# Mutating a minibinder against the damage-inducible protein DinB

The target was the damage-inducible protein DinB from Gammaproteobacteria, in a sequence that may represent just one domain. Its binding site was mostly helical, with a few loop residues, and mixed hydrophobic side chains with polar and charged ones.

Target sequence: MQFAKAFQYKKWANRNLLDYGEQQFSKLPESDGTFFIRILNHTTVVDSLFISRILGEPEKYRGDNTVETPTLSALRDTMNLNDSWLVHYAESAS

Starting binder, with 93 residues and two helices: MSEEEKEELEELFDMSLETTIIILEFLLELMPEVEEIIEEIEEEEEEAEEEEEEELEEELDKLISEVFAKYRKKLKKPLEKEDEIVKKLFKLR

All structures and binding outcomes here were predicted from modeled interfaces, not measured. Each mutation was made in the best binder so far, called the working design, and compared with it.

## Glu5 to Asn

Binder Glu5, in the first helix, formed a salt bridge with target Arg53. Changing it to Asn seemed to leave predicted affinity lower, so Glu5 stayed. Asn5 only grazed Arg53, and binder Arg93 also lost contact with that residue. A shorter, neutral side chain probably could not replace the charge pairing.

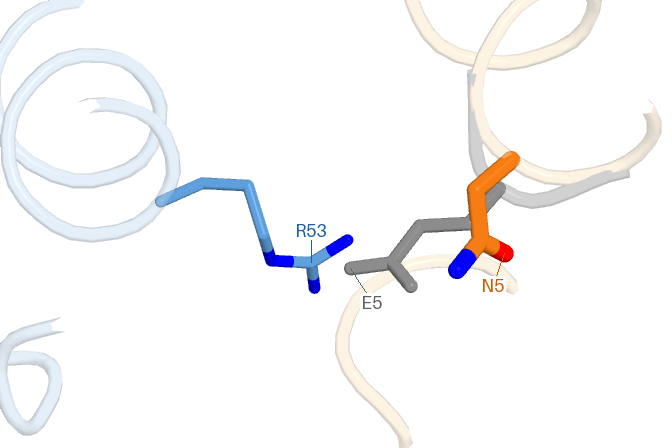
Glu5 to Asn beside target Arg53, with the old side chain gray, the new one orange and target residues blue. Each close-up shows one of several predicted models, with close polar atoms joined by dashes; the text counts only contacts that most of the models share.

## Leu89 to Phe

In the second helix, the backbone of binder Leu89 hydrogen-bonded to target Arg53. Phe here sharply reduced predicted binding and was discarded. The variant could not be placed reliably on the target. Phe retains the same backbone groups, so the likelier trouble was fitting its larger, rigid ring.

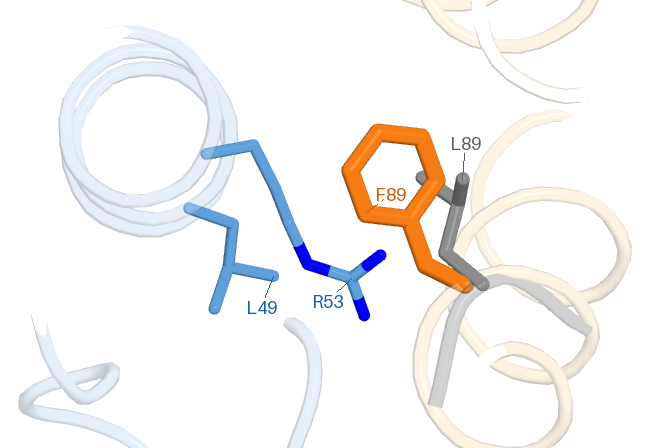
Leu89 to Phe, with target Leu49 and Arg53.

## Glu82 to Leu

Binder Glu82, also in the second helix, lay against target His42 and hydrogen-bonded to it. The prediction for Leu was a large setback, and Glu82 remained. No convincing complex emerged. Leucine's side chain cannot form hydrogen bonds, which may have left the histidine without a polar partner.

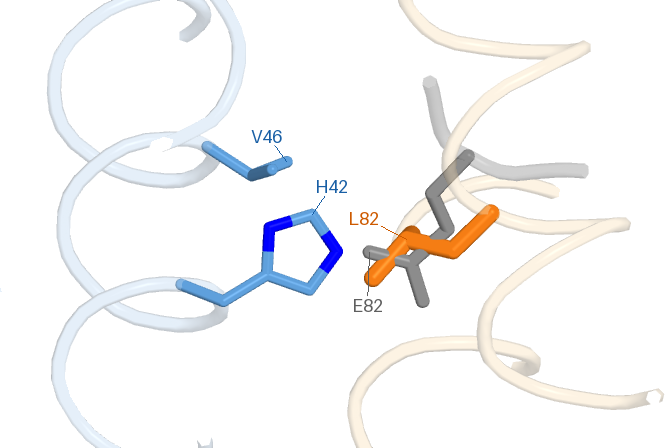
Glu82 to Leu, with target His42 and Val46.

## Leu60 to Met

Binder Leu60 sat in the second helix without any consistent target contact. For the modeled complex, Met was an affinity-enhancing change, and it entered the working design. Met60 had no regular target partner either, but binder Val34 now touched target Tyr20, and binder Phe68 reached target Phe36. The flexible methionine may have let the helices settle differently, although its own contacts did not explain the gain.

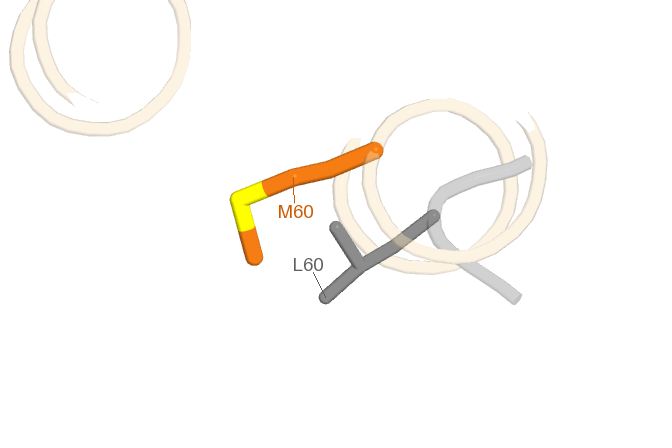
Leu60 to Met, with no target residue near enough to draw.

## Glu82 to Gln

Gln offered nearly the same shape as binder Glu82, the hydrogen-bond partner of target His42, without the charge. With this mutation, the working design was expected to remain the better binder, so it was kept. Gln82 still rested on His42 but lost the hydrogen bond, while first-helix contacts rearranged. Together with the Leu result, this suggested that the carboxylate mattered in this pose.

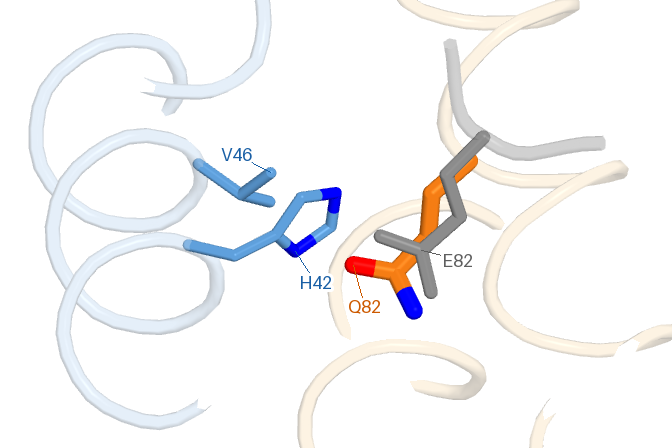
Glu82 to Gln, with target His42 and Val46.

## Val86 to Asn

Binder Val86, in the second helix, nestled against target Leu49 and the loop residues Gly63 and Asp64. Asn appeared to leave predicted affinity far lower and was not adopted. The binding geometry became uncertain. Partly burying a polar amide in place of a small hydrophobic group was probably costly.

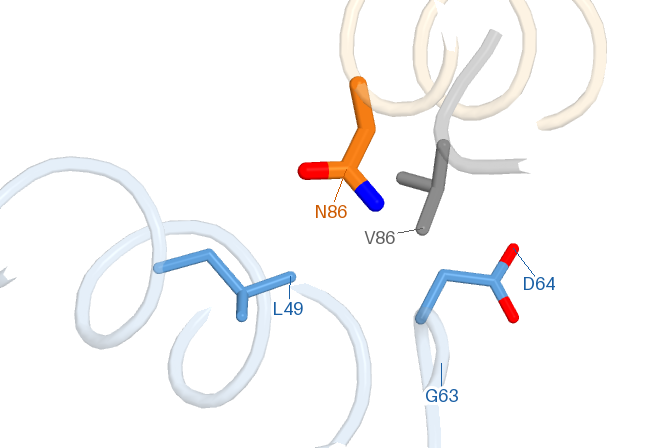
Val86 to Asn, with target Leu49, Gly63 and Asp64.

## Arg72 to Ile

From the second helix, binder Arg72 formed a salt bridge with target Asp32, hydrogen-bonded to the backbone of target Ser31 and leaned on target Phe35. Ile greatly boosted predicted binding and joined Met60 in the working design.

Ile72 kept only the Phe35 contact, and the binder shifted. Binder Phe13 gained target Ala6 and Lys10 while leaving Phe3, and binder Met1 reached target Ile54. A compact hydrophobic group may have suited the aromatic ring better, while the exposed salt bridge may have been worth little. The shift itself could also have contributed.

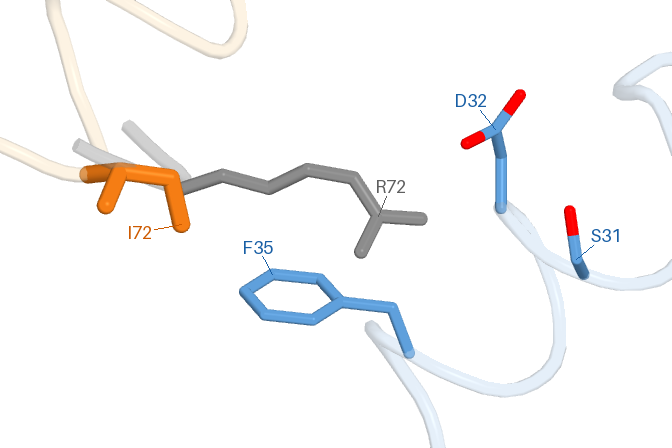
Arg72 to Ile, with target Ser31, Asp32 and Phe35.

## Leu17 to Arg

Binder Leu17, in the first helix, now rested against target Lys10. In summary, Arg was a major predicted setback, and Leu17 was retained. The model found no dependable binding arrangement. Leucine could lie along the hydrocarbon part of the lysine, whereas arginine probably brought like charges together.

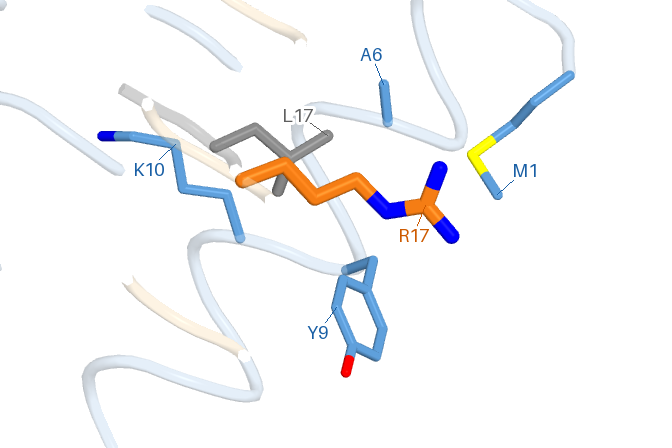
Leu17 to Arg, with target Met1, Ala6, Tyr9 and Lys10.

## Glu35 to Ser

Binder Glu35, in the first helix, hydrogen-bonded to target Gln24 and formed a salt bridge with target Lys27. In the modeled complex, Ser was roughly affinity-neutral, and the working design stayed unchanged. Ser35 hydrogen-bonded to Lys27, which binder Met31 now touched as well. These contacts may have offset the lost interactions.

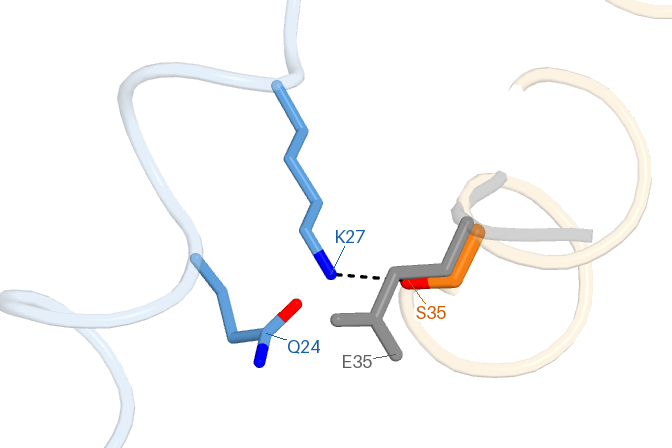
Glu35 to Ser, with target Gln24 and Lys27.

## Arg93 to Pro

The binder's terminal Arg93 formed a salt bridge with target Glu59 but also pressed against the like-charged target Arg53. With Pro in its place, the variant was predicted to about match the working design, and it was not carried forward. Pro93 made no lasting target contact, and neighboring binder residues adjusted theirs. Losing an attraction and a repulsion together may have canceled out.

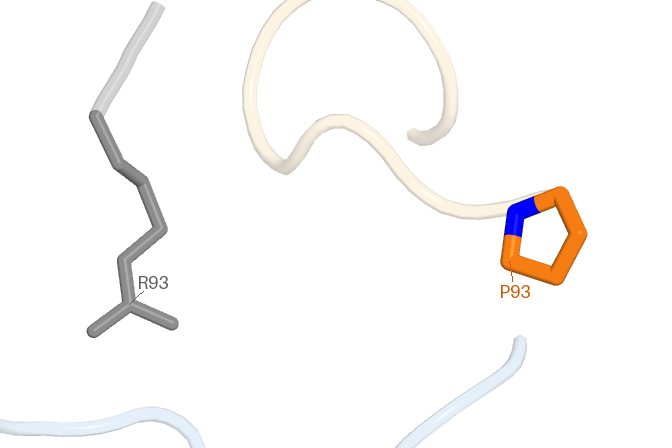
Arg93 to Pro, with the old binder laid onto the new pose and no target residue close enough to show.

## Glu35 to Ala

Ala removed the polar group through which binder Glu35 engaged target Gln24 and Lys27. This seemed to leave predicted affinity much lower, so Glu35 stayed. The variant had no well-defined position on the target. Since Ser had been tolerated, the position may have needed a hydrogen-bonding group more than a charge, though that was a small difference to explain so large a drop.

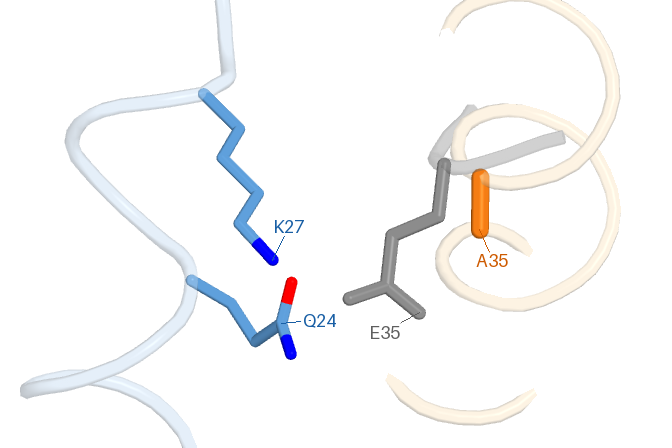
Glu35 to Ala, with the variant laid onto the earlier design's pose beside target Gln24 and Lys27.

## Phe68 to Tyr

Binder Phe68, in the second helix, sat against target Asp32, Phe35 and Phe36. Tyr reduced predicted binding in this binder and was set aside. Tyr68 kept those neighbors and added hydrogen bonds to the side chain and backbone of Asp32, while binder Leu30 lost target Leu28. The new bonds may not have repaid the cost of stripping water from the hydroxyl.

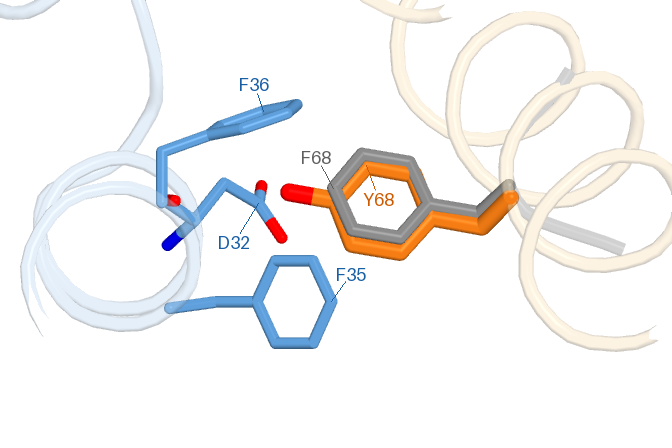
Phe68 to Tyr, with target Asp32, Phe35 and Phe36.

## Ile64 to Tyr

Binder Ile64, a helical turn before Phe68, touched Pro29 in a target loop. Tyr amounted to a severe predicted setback, leaving Ile64 in place. No trustworthy model of the complex resulted. The long aromatic side chain was plausibly too bulky beside this loop.

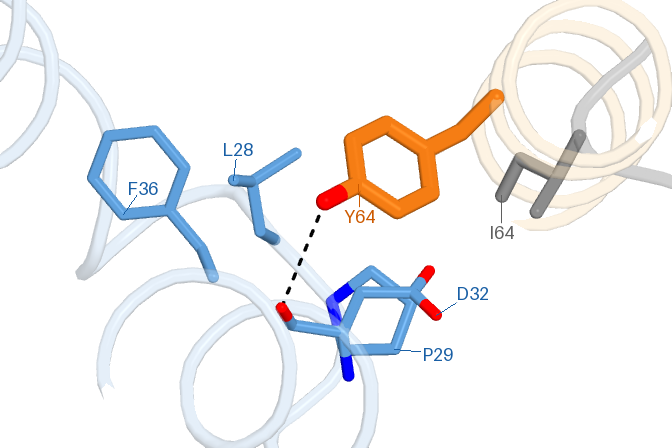
Ile64 to Tyr, with target Leu28, Pro29, Asp32 and Phe36.

## Ser16 to Pro

Within the first helix, binder Ser16 hydrogen-bonded to target Lys10 and Asp47. Pro was a strongly affinity-reducing change in the prediction and was rejected. How the variant would dock was unclear. Proline lacks both serine's hydroxyl and the backbone NH used in a helix, so it may have disrupted the contacts and the helix together.

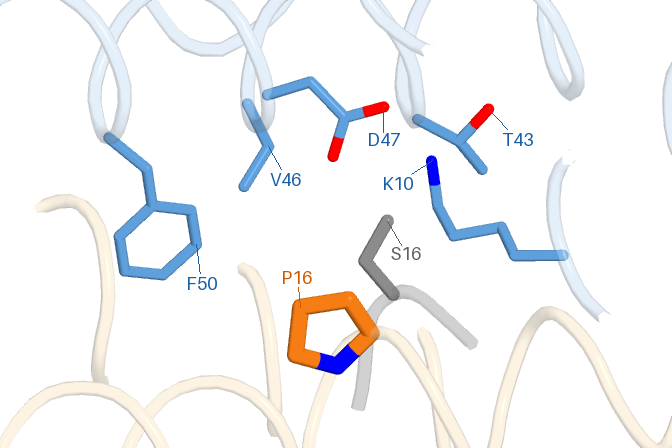
Ser16 to Pro, with target Lys10, Thr43, Val46, Asp47 and Phe50.

## Phe13 to Trp

Binder Phe13, in the first helix, fitted among target Ala6, Phe7, Lys10 and Phe50. Against the Trp variant, the working design was expected to be much the better binder, and it was retained. The variant settled into no credible pose. The pocket probably lacked room for a double ring.

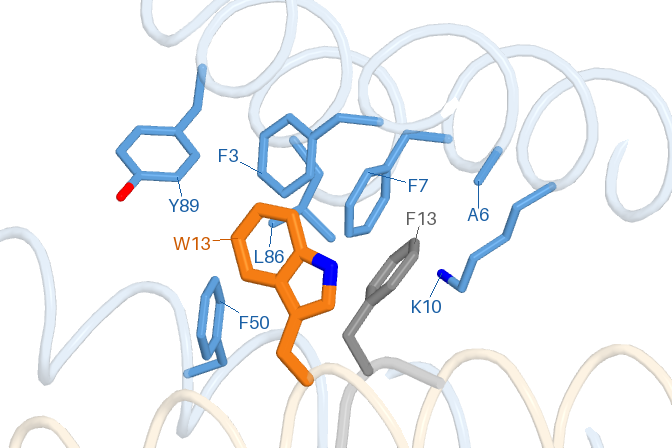
Phe13 to Trp, with target Phe3, Ala6, Phe7, Lys10, Phe50, Leu86 and Tyr89.

## Pro32 to Lys

Binder Pro32, in the first helix, only brushed target Tyr20. Lys appeared to leave predicted affinity higher, and this variant became the working design.

Lys32 was just as marginal a contact, but the binder shifted again. Binder Leu12 moved from target Val46 to Phe50, and binder Phe13 gained target Phe3 and Ile54. The salt bridge between binder Glu5 and target Arg53 disappeared. Removing proline may have relaxed the helix into a better fit, so the benefit need not have been specific to lysine.

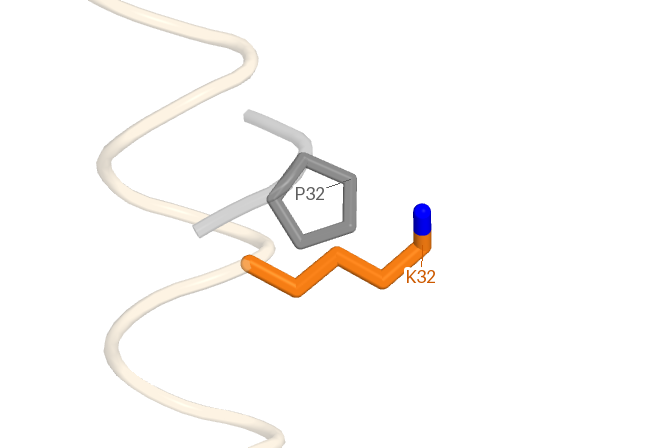
Pro32 to Lys, with the old binder laid onto the new pose and no target residue within drawing range.

## The resulting binder

The best design combined Leu60 to Met, Arg72 to Ile and Pro32 to Lys. It was predicted to bind far better than the starting binder, with a confidently modeled interface.

Final sequence: MSEEEKEELEELFDMSLETTIIILEFLLELMKEVEEIIEEIEEEEEEAEEEEEEELEEEMDKLISEVFAKYIKKLKKPLEKEDEIVKKLFKLR

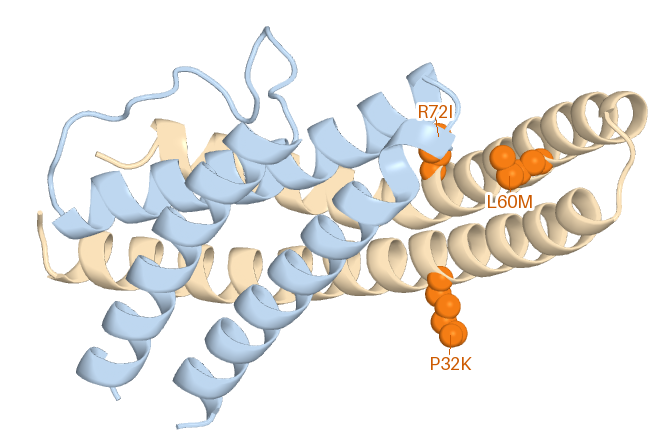
The whole final complex, with the target pale blue, the binder pale orange and side chains that differ from the start as orange spheres.

## What the predictions favored against DinB

The predictions favored closely fitted hydrophobic side chains on both binder helices. At one end of the final interface, binder Phe13 occupied a pocket that included target Phe3, Phe7 and Phe50. Binder Leu17 met target Ala6 and Phe7, binder Leu89 covered target Leu49 and Phe50, and binder Val86 touched target Val46. At the other end, binder Ile64, Phe68 and Ile72 covered the patch around target Leu28, Pro29, Phe35 and Phe36. Changes to avoid were larger rings at binder positions 13, 64 and 89, an added hydroxyl at 68, an amide at 86 and a positive charge at 17.

Among the binder's polar positions, the predictions preferred Glu at 5 and 82, and Glu or Ser at 35. Those preferences came from earlier poses, and the polar bonds that seemed to explain them were absent from the final model, so they may not carry over. Arg93 appeared dispensable.

Away from direct contacts, the models favored Met at binder position 60, and they disfavored proline in the first helix at both 16 and 32. Overall, the predictions favored regular helices presenting snug nonpolar side chains, while an extra hydrogen bond or salt bridge was no guarantee of a gain.